The starting design is a 64-residue minibinder that lays two helices against its target, a response regulator receiver domain-containing protein from Thermosporothrix. All structures and binding outcomes here come from computation, and none has been measured.

Target sequence: MRLVMVIDHSLITRKIVKISLSRAGYDVVTFADCIQAYKRINETPPDLLLIGTEFEGMNGYEFAHLLRAHPEFANLPLLFLARRGGLVERFKARMAGGVGIVTKPLIVRELVAQVQKVLDERAEHPLADLPTTHLPSIPDNTENTQ

Starting binder: HEEEEEESPEEILAELEEQRAILLEVLDELQREHDENGEDDPDYYEDVEELRRRIAEVERAIAA

Modelled complex:
């Protein structure tokens, strides 16, 4: 089961994300601010992070830079949640280390499709440094028949 | 000028019904939490009004 974290000041946004993605089969955790989210990311990193762009004190792009300073999170996919999502805004999101933008107000089908696309691309391009809970504990597959 | 779309009316309706269902569930959850907790959401009235506006917009699209 994939874990998605959403950080957004808007309660409506957090509820839409939680309900829609949970129905799509994802585990979802929500945070209203970056500080609490950052502490939790260090304890239980998600497979995908959705970040609002408007916070008091620190915008979502600054938070992305903070995360990217840590090698453990260098490959964590990020989607920005923004009120505008034109081509310029999408380019800015990529320059900040994100893989795209989901525009507000959220449309459930668009949200689910973008999340699935990002996670499918990660699965098709597996990384060597995955969480270790499922890494081999018993090597019974030594019979490599062709 | 929408010759690129291939969505059938049935697919469009299903998308709108899904959106409506999620918005209604969000509204229901928001209202239940307010009744149980009282004053935890300082933006409660604004949130309810916004959700009702979005639901009405979807319902108009379904009726069209």
């Amino acid at each position: 089961m994939r874990l998605v974290m959403v950080i957004d000041h808007s309660l409506i946004t957090r509820k839409i994300v939680k309900i829609s993605l949970s129905r799509a089969g994802y585990d979802v955790v929500t945070f209203a601010d970056c500080i609490q989210a950052y502490k939790r990311i260090n304890e239980t990193p998600p497979d995908l992070l959705l970040i609002g762009t408007e916070f008091e004190g620190m915008n979502g792009y600054e938070f992305a830079h903070l995360l990217r300073a840590h090698p453990e999170f260098a490959n964590l996919p990020l989607l920005f949640l923004a009120r505008r999502g034109g081509l310029v805004e999408r380019f800015k999101a990529r320059m900040a280390g994100g893989v795209g933008i989901v525009t507000k107000p959220l449309i459930v089908r668009e949200l689910v499709a973008q999340v699935q696309k990002v996670l499918d691309e990660r699965a098709e391009h597996p990384l060597a440094d995955l969480p270790t809970t499922h890494l081999p504990s018993i090597p019974d597959n030594t019979e490599n028949t062709q | 000028h929408e010759e690129e779309e291939e969505e059938s009316p049935e697919e469009i309706l299903a998308e709108l019904e899904e959106q409506r269902a999620i918005l209604l569930e969000v509204l229901d959850e928001l209202q239940r939490e307010h009744d149980e907790n009282g004053e935890d959401d300082p933006d409660y009235y604004e949130d309810v009004e916004e959700l009702r506006r979005r639901i009405a917009e979807v319902e108009r699209a379904i009726a069209a």

The binder's first helix sets Ile22, Leu23, Val26 and Leu30 against a largely hydrophobic surface that includes target Leu11, Ile16, Ile19 and Val108. Its glutamates pair with target Lys15, Arg23 and Arg109, and its Gln19 hydrogen-bonds to the target backbone. The second helix rests on target Ile12 and Pro105.

Mutations are always in the binder. Each design is made from, and compared with, the best so far, called the reference.

## Design 1

Q: Ile22 packs against target Ile19, Ser20, Arg23 and Val108. What does Ile22→Val do?

A: It scores above the starting design and becomes the reference. Valine keeps these contacts except Ser20, and binder Glu15 now reaches target Ile107, though it also nears the like-charged Glu110. Losing one carbon may let the helix settle more comfortably.

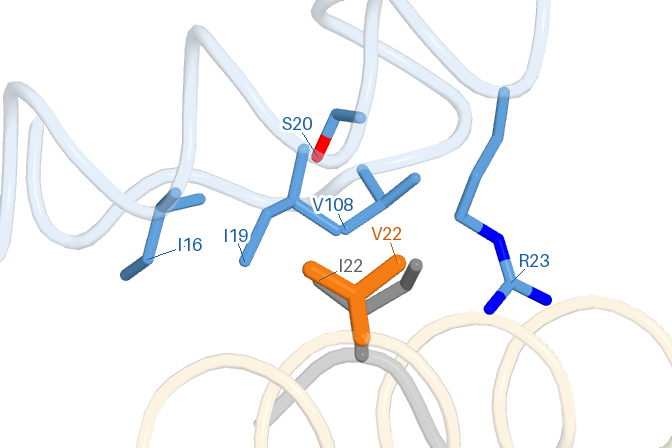
Ile22→Val near target Ile16, Ile19, Arg23 and Val108, with the old side chain gray, the new orange and target residues blue. Each close-up shows one of several predicted models, with close polar atoms joined by dashes; only those that persist from model to model count as bonds in the text.

## Design 2

Q: Asp47, on the second helix, lies against target Ile12. How does Asp47→Asn fare?

A: It scores level with the reference and is not kept. Asparagine makes the same contact with nearly the same shape, so the charge seems to matter little.

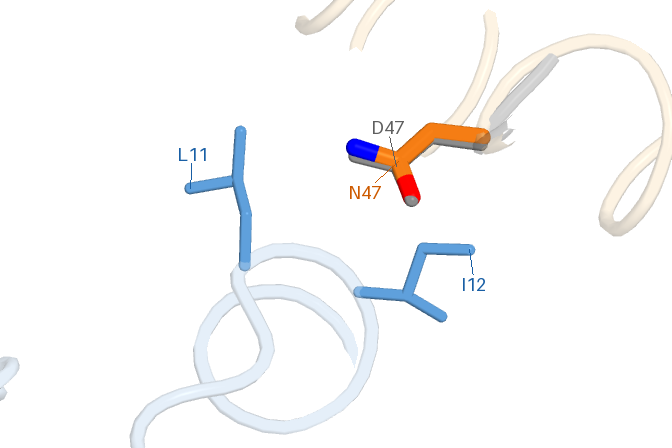
Asp47→Asn near target Leu11 and Ile12, with the old binder overlaid on the new pose.

## Design 3

Q: Ala21 only grazes target Arg23. What follows from Ala21→Ser?

A: There is no clear predicted change, and alanine stays. The serine hydrogen-bonds to Arg23, but an exposed bond competes with water and may be worth little.

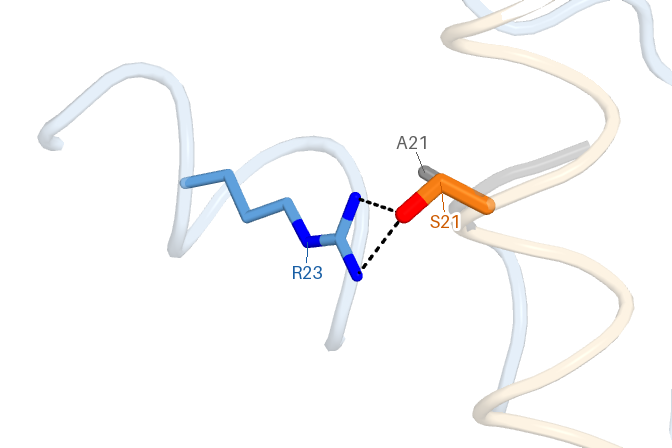
Ala21→Ser beside target Arg23.

## Design 4

Q: Arg54 now just brushes target Ile12, Ile16 and Pro105. What about Arg54→Gln?

A: The two score about the same, so the reference stands. Glutamine packs against Pro105, and the arginine's charge appears dispensable at this edge.

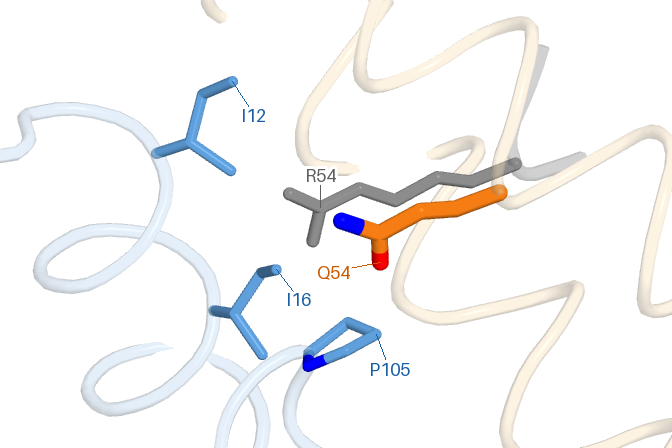
Arg54→Gln near target Ile12, Ile16 and Pro105.

## Design 5

Q: Glu18 lies against target Val108, Leu30 skims target Leu11 and Lys15, and Glu3 and Asp40 sit in loops without steady target contact. What comes of Glu3→Ala/Glu18→Leu/Leu30→Ile/Asp40→Ala?

A: A predicted gain, and all four carry forward. Leu18 gives Val108 a hydrophobic partner, Ile30 packs more firmly on Leu11 and Lys15, and binder Val22 adds a contact with target Ile16. Better nonpolar packing is a plausible cause, though no single mutation can take the credit.

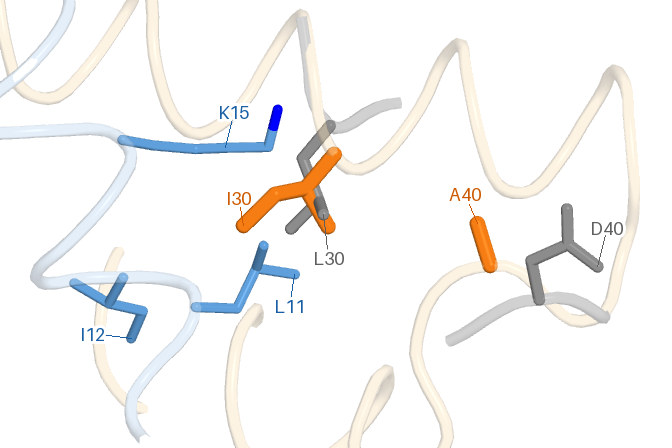
Leu30→Ile and Asp40→Ala near target Leu11, Ile12 and Lys15.

## Design 6

Q: Glu25 and Glu29 form salt bridges with target Arg23 and Lys15 respectively, Glu50 rests on target Ile12, and Arg54 makes only light contact. Where does Glu25→Pro/Glu29→Ile/Glu50→Phe/Arg54→Glu land?

A: Far below the reference. Ile29 and Phe50 still pack on the target, but both salt bridges vanish and Glu54 has no steady partner. Proline, lacking a backbone NH, probably also distorts the main binding helix.

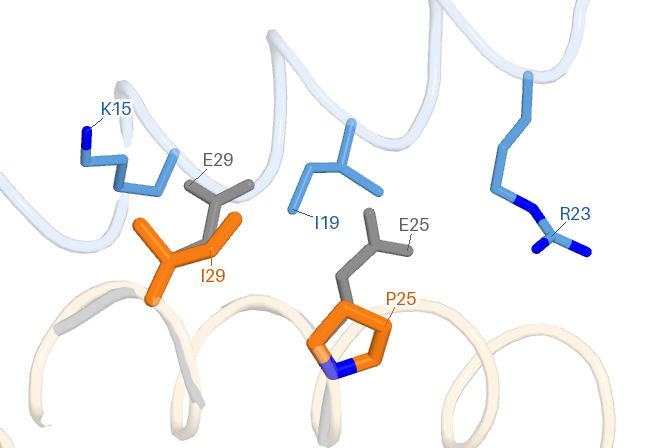
Glu29→Ile and Glu25→Pro near target Lys15, Ile19 and Arg23.

## Design 7

Q: Glu7 pairs with target Arg109, Glu29 and Glu33 pair with target Lys15, and Arg54 lies lightly near target Pro105. How does Glu7→Arg/Glu29→Asp/Glu33→Asn/Arg54→Glu compare?

A: It is a predicted loss. Asp29 keeps its salt bridge but no longer packs on Lys15, while Arg7 and Asn33 lose touch with the target. Binder Glu15 picks up a bridge to Arg109, apparently too little to make up for the lost pairings.

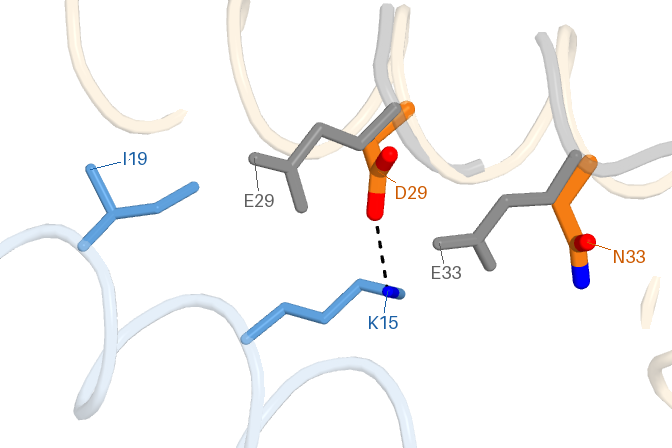
Glu29→Asp and Glu33→Asn near target Lys15 and Ile19.

## Design 8

Q: Val26 sits among target Lys15, Ile16 and Ile19. What happens with Val26→Phe?

A: The design scores far below the reference, and the prediction cannot place it reliably on the target. The ring is probably too large for this central spot and holds the helices apart. Hydrophobicity alone does not make a fit.

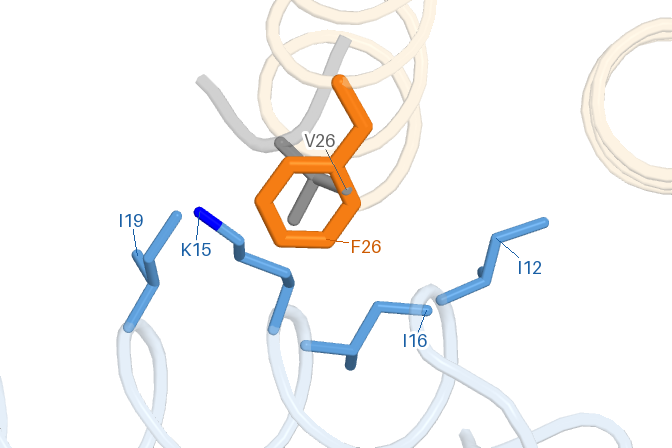
Val26→Phe with target Ile12, Lys15, Ile16 and Ile19.

## Design 9

Q: Ala21 grazes target Arg23, Ile30 contacts target Leu11 and Lys15, and Asp47 and Glu50 flank target Ile12. What is the effect of Ala21→Tyr/Ile30→Tyr/Asp47→Tyr/Glu50→Leu?

A: A large predicted loss. All three tyrosines touch the target, and Tyr21 hydrogen-bonds to Arg23. But Leu50 loses Ile12, binder Val22 loses target Ile16 and Arg23, and binder Glu25 loses its salt bridge. The added bulk may push the central residues out of position.

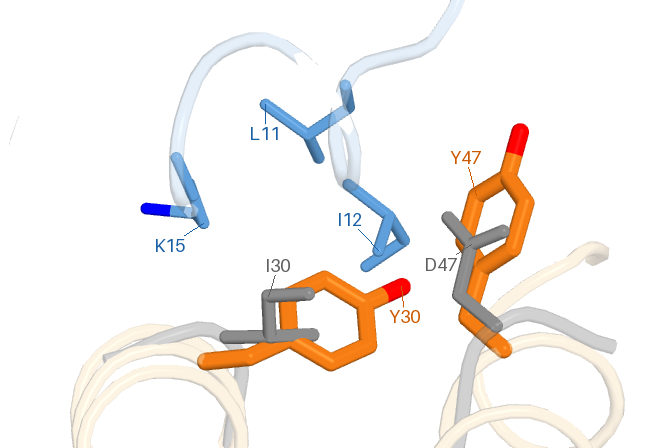
Ile30→Tyr and Asp47→Tyr near target Leu11, Ile12 and Lys15.

## Design 10

Q: Gln19 hydrogen-bonds to the backbone of target Leu106 and Val108, both hydrophobic residues. How does Gln19→Leu score?

A: Far below the reference. Leucine makes only glancing contact with them and cannot form those bonds. The glutamine amide likely anchors the helix by satisfying backbone groups, which are polar whatever side chains they carry.

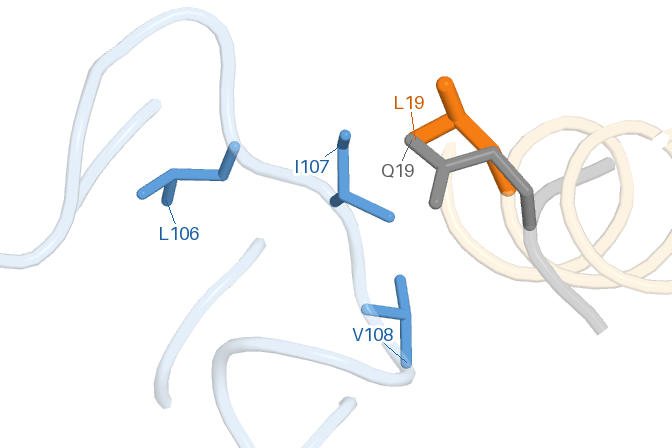
Gln19→Leu beside target Leu106, Ile107 and Val108.

## Design 11

Q: Glu2 and Gly38 are loop residues with no steady target contact, and Ala21 skims target Arg23. What does Glu2→Lys/Ala21→Ser/Gly38→Pro bring?

A: It scores above the reference and replaces it, with all three mutations kept. Ser21 hydrogen-bonds to Arg23, binder Val22 loses its contact there, and Lys2 and Pro38 stay off the target. Since serine alone changed little in design 3, the contacts do not explain the gain. Proline might stiffen the loop between the helices.

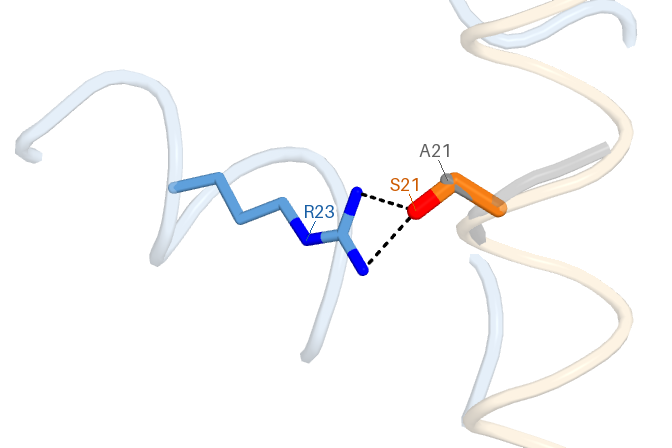
Ala21→Ser beside target Arg23.

## Design 12

Q: Glu11 lightly touches target Arg109, Ser21 bonds to target Arg23, and Leu51 packs against target Ile12. What results from Glu11→Tyr/Ser21→Ala/Leu51→Tyr?

A: The predicted loss is large. Tyr11 packs and hydrogen-bonds with Arg109, and Tyr51 reaches target Ile16 as well as Ile12. However, the bond to Arg23 goes, and binder Ile30 leaves target Leu11. Tyr51 may wedge the surfaces apart, though its effect is not isolated.

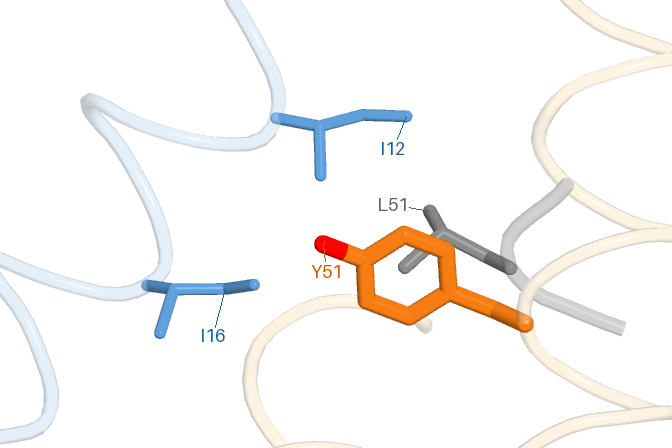
Leu51→Tyr near target Ile12 and Ile16.

## Design 13

Q: Leu18 meets target Val108, while Val26, Ile30 and Leu51 cover target Leu11, Ile12, Lys15, Ile16 and Ile19 between them. How does Leu18→Phe/Val26→Ile/Ile30→Val/Leu51→Ile do?

A: It falls far below the reference, with no dependable bound arrangement. Every replacement remains hydrophobic, which suggests that size and branching matter on this face. Which mutation is responsible is unknown.

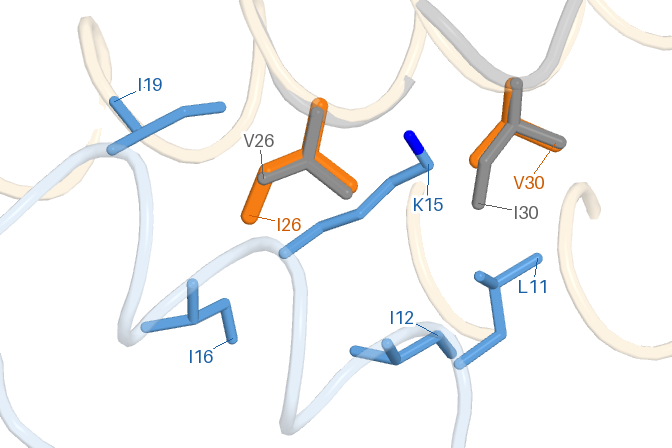
Val26→Ile and Ile30→Val overlaid on the earlier pose, near target Leu11, Lys15, Ile16 and Ile19.

## Design 14

Q: Leu18 covers target Val108, Asp47 and Glu50 contact target Ile12, and Arg54 brushes target Pro105. What about Leu18→Asp/Asp47→Ser/Glu50→Pro/Arg54→Leu?

A: This gives a large predicted loss. Asp18 trades Val108 for a salt bridge with target Arg23, Ser47 hardly reaches Ile12, and binder Asp41 loses target Leu11. Pro50 and Leu54 still make contact, but the proline may disrupt the second helix, adding to the likely cost of lost packing.

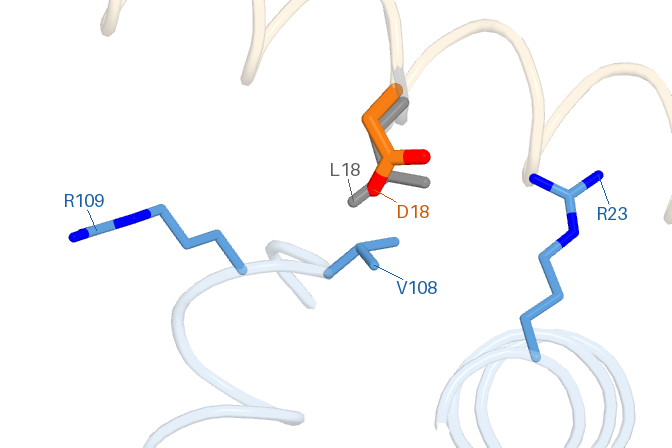
Leu18→Asp near target Arg23, Val108 and Arg109.

## Design 15

Q: Leu18, Val22, Leu23 and Val26 together cover target Lys15, Ile16, Ile19 and Val108. What does Leu18→Glu/Val22→Glu/Leu23→Phe/Val26→Tyr do?

A: It scores far below the reference and finds no convincing position on the target. Glu22 would bury a charge among nonpolar side chains, and Tyr26 probably crowds the site as phenylalanine seems to.

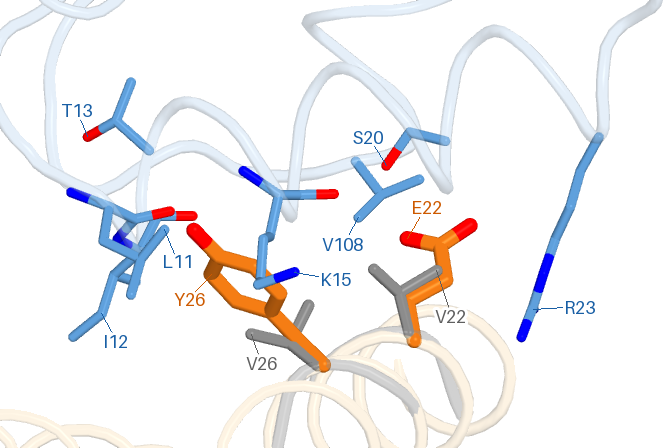
Val26→Tyr and Val22→Glu overlaid on the earlier pose, near target Ile12, Lys15, Ser20, Arg23 and Val108.

## Design 16

Q: Val22 contacts target Ile16, Ile19 and Val108, Leu23 also meets Ile16, and Glu29 pairs with target Lys15. How does Val22→Trp/Leu23→Ile/Glu29→Tyr turn out?

A: The predicted loss is large, and the binder's placement is uncertain. Tryptophan is probably too big where valine outscores even isoleucine, and tyrosine cannot supply the negative charge for Lys15.

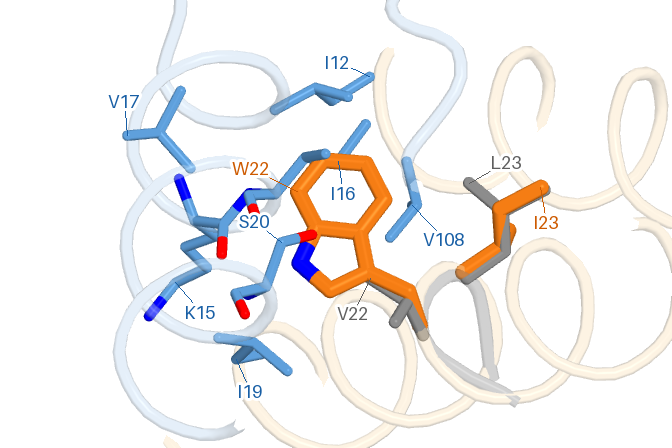
Val22→Trp and Leu23→Ile overlaid on the earlier pose, near target Ile16, Ile19, Ser20 and Val108.

## Design 17

Q: His1 and Ala3 have no steady target contact, Glu25 touches target Ile19 and pairs with target Arg23, and Arg54 skims target Pro105. Where does His1→Phe/Ala3→Ile/Glu25→Lys/Arg54→Lys leave us?

A: It scores below the reference. Lys25 still packs on Ile19, but the salt bridge disappears, as does binder Ser21's bond to Arg23. Binder Glu7 gains a bridge to target Arg109, and the other mutated positions make little or no contact. Putting a positive charge beside Arg23 is the likeliest cost.

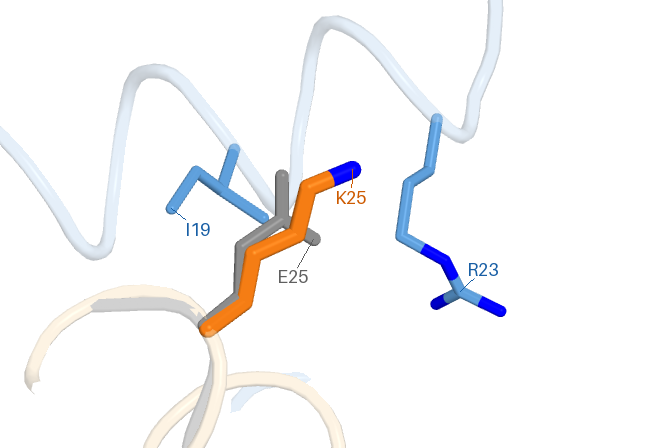
Glu25→Lys near target Ile19 and Arg23.

## Design 18

Q: Glu4, near the binder's N-terminus, has no steady target contact. What follows from Glu4→Tyr?

A: The design scores on a par with the reference and is not adopted. Tyrosine finds no partner either, so its ring presumably has nothing to add.

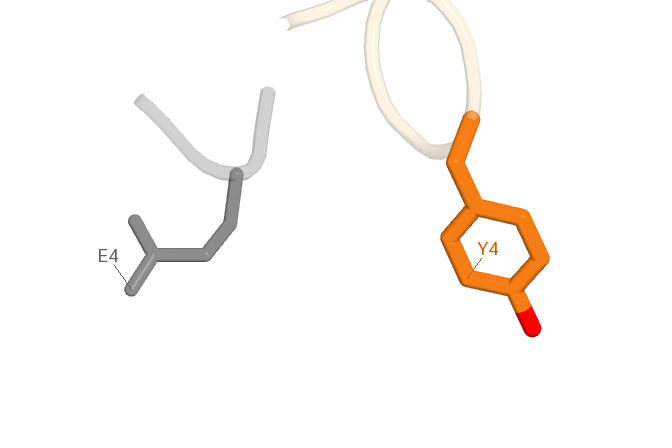
Glu4→Tyr, with the old binder overlaid on the new pose and no target residue close enough to draw.

## Design 19

Q: His1 also makes no lasting contact with the target. What does His1→Asp do?

A: The predicted outcome is essentially unchanged, and the reference stays. Asp1 remains off the interface, and a new backbone hydrogen bond between binder Ser21 and target Arg23 brings no evident benefit.

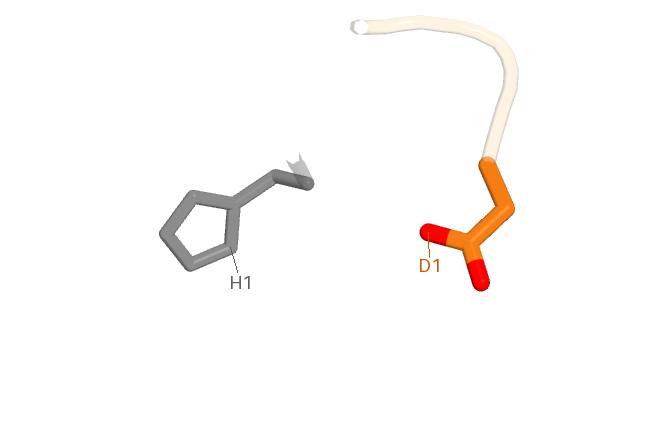
His1→Asp, with the old binder overlaid on the new pose and no target residue close enough to draw.

## What the target wants

The best overall is design 11, which scores far above the start and has a confidently predicted interface. It carries Glu2→Lys/Glu3→Ala/Glu18→Leu/Ala21→Ser/Ile22→Val/Leu30→Ile/Gly38→Pro/Asp40→Ala.

Final binder: HKAEEEESPEEILAELELQRSVLLEVLDEIQREHDENPEADPDYYEDVEELRRRIAEVERAIAA

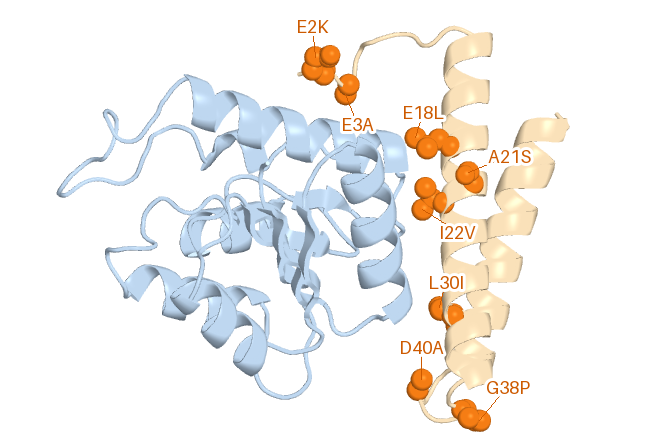
The final complex, with the target pale blue, the binder pale orange and side chains that differ from the start as orange spheres.

The predictions favor a binder helix with compact aliphatic side chains along its center: Leu18, Val22, Leu23, Val26 and Ile30, against target Leu11, Ile16, Ile19 and Val108. Leu51 covers target Ile12 from the second helix. They also favor Gln19, whose amide bonds to the backbone of target Leu106 and Val108, and acids at binder positions 25, 29 and 33, facing target Arg23 and Lys15. Single mutations support Val22, Val26 and Gln19 directly, while the other preferences rest on combined changes.

Binder positions 47 and 54 tolerate modest polar replacements in the predictions, and positions 1 and 4 seem indifferent. The choices to avoid, by the same computed evidence, are aromatic bulk or charge in the hydrophobic center, proline within the helices, and giving up the backbone hydrogen bonds or the flanking salt bridges.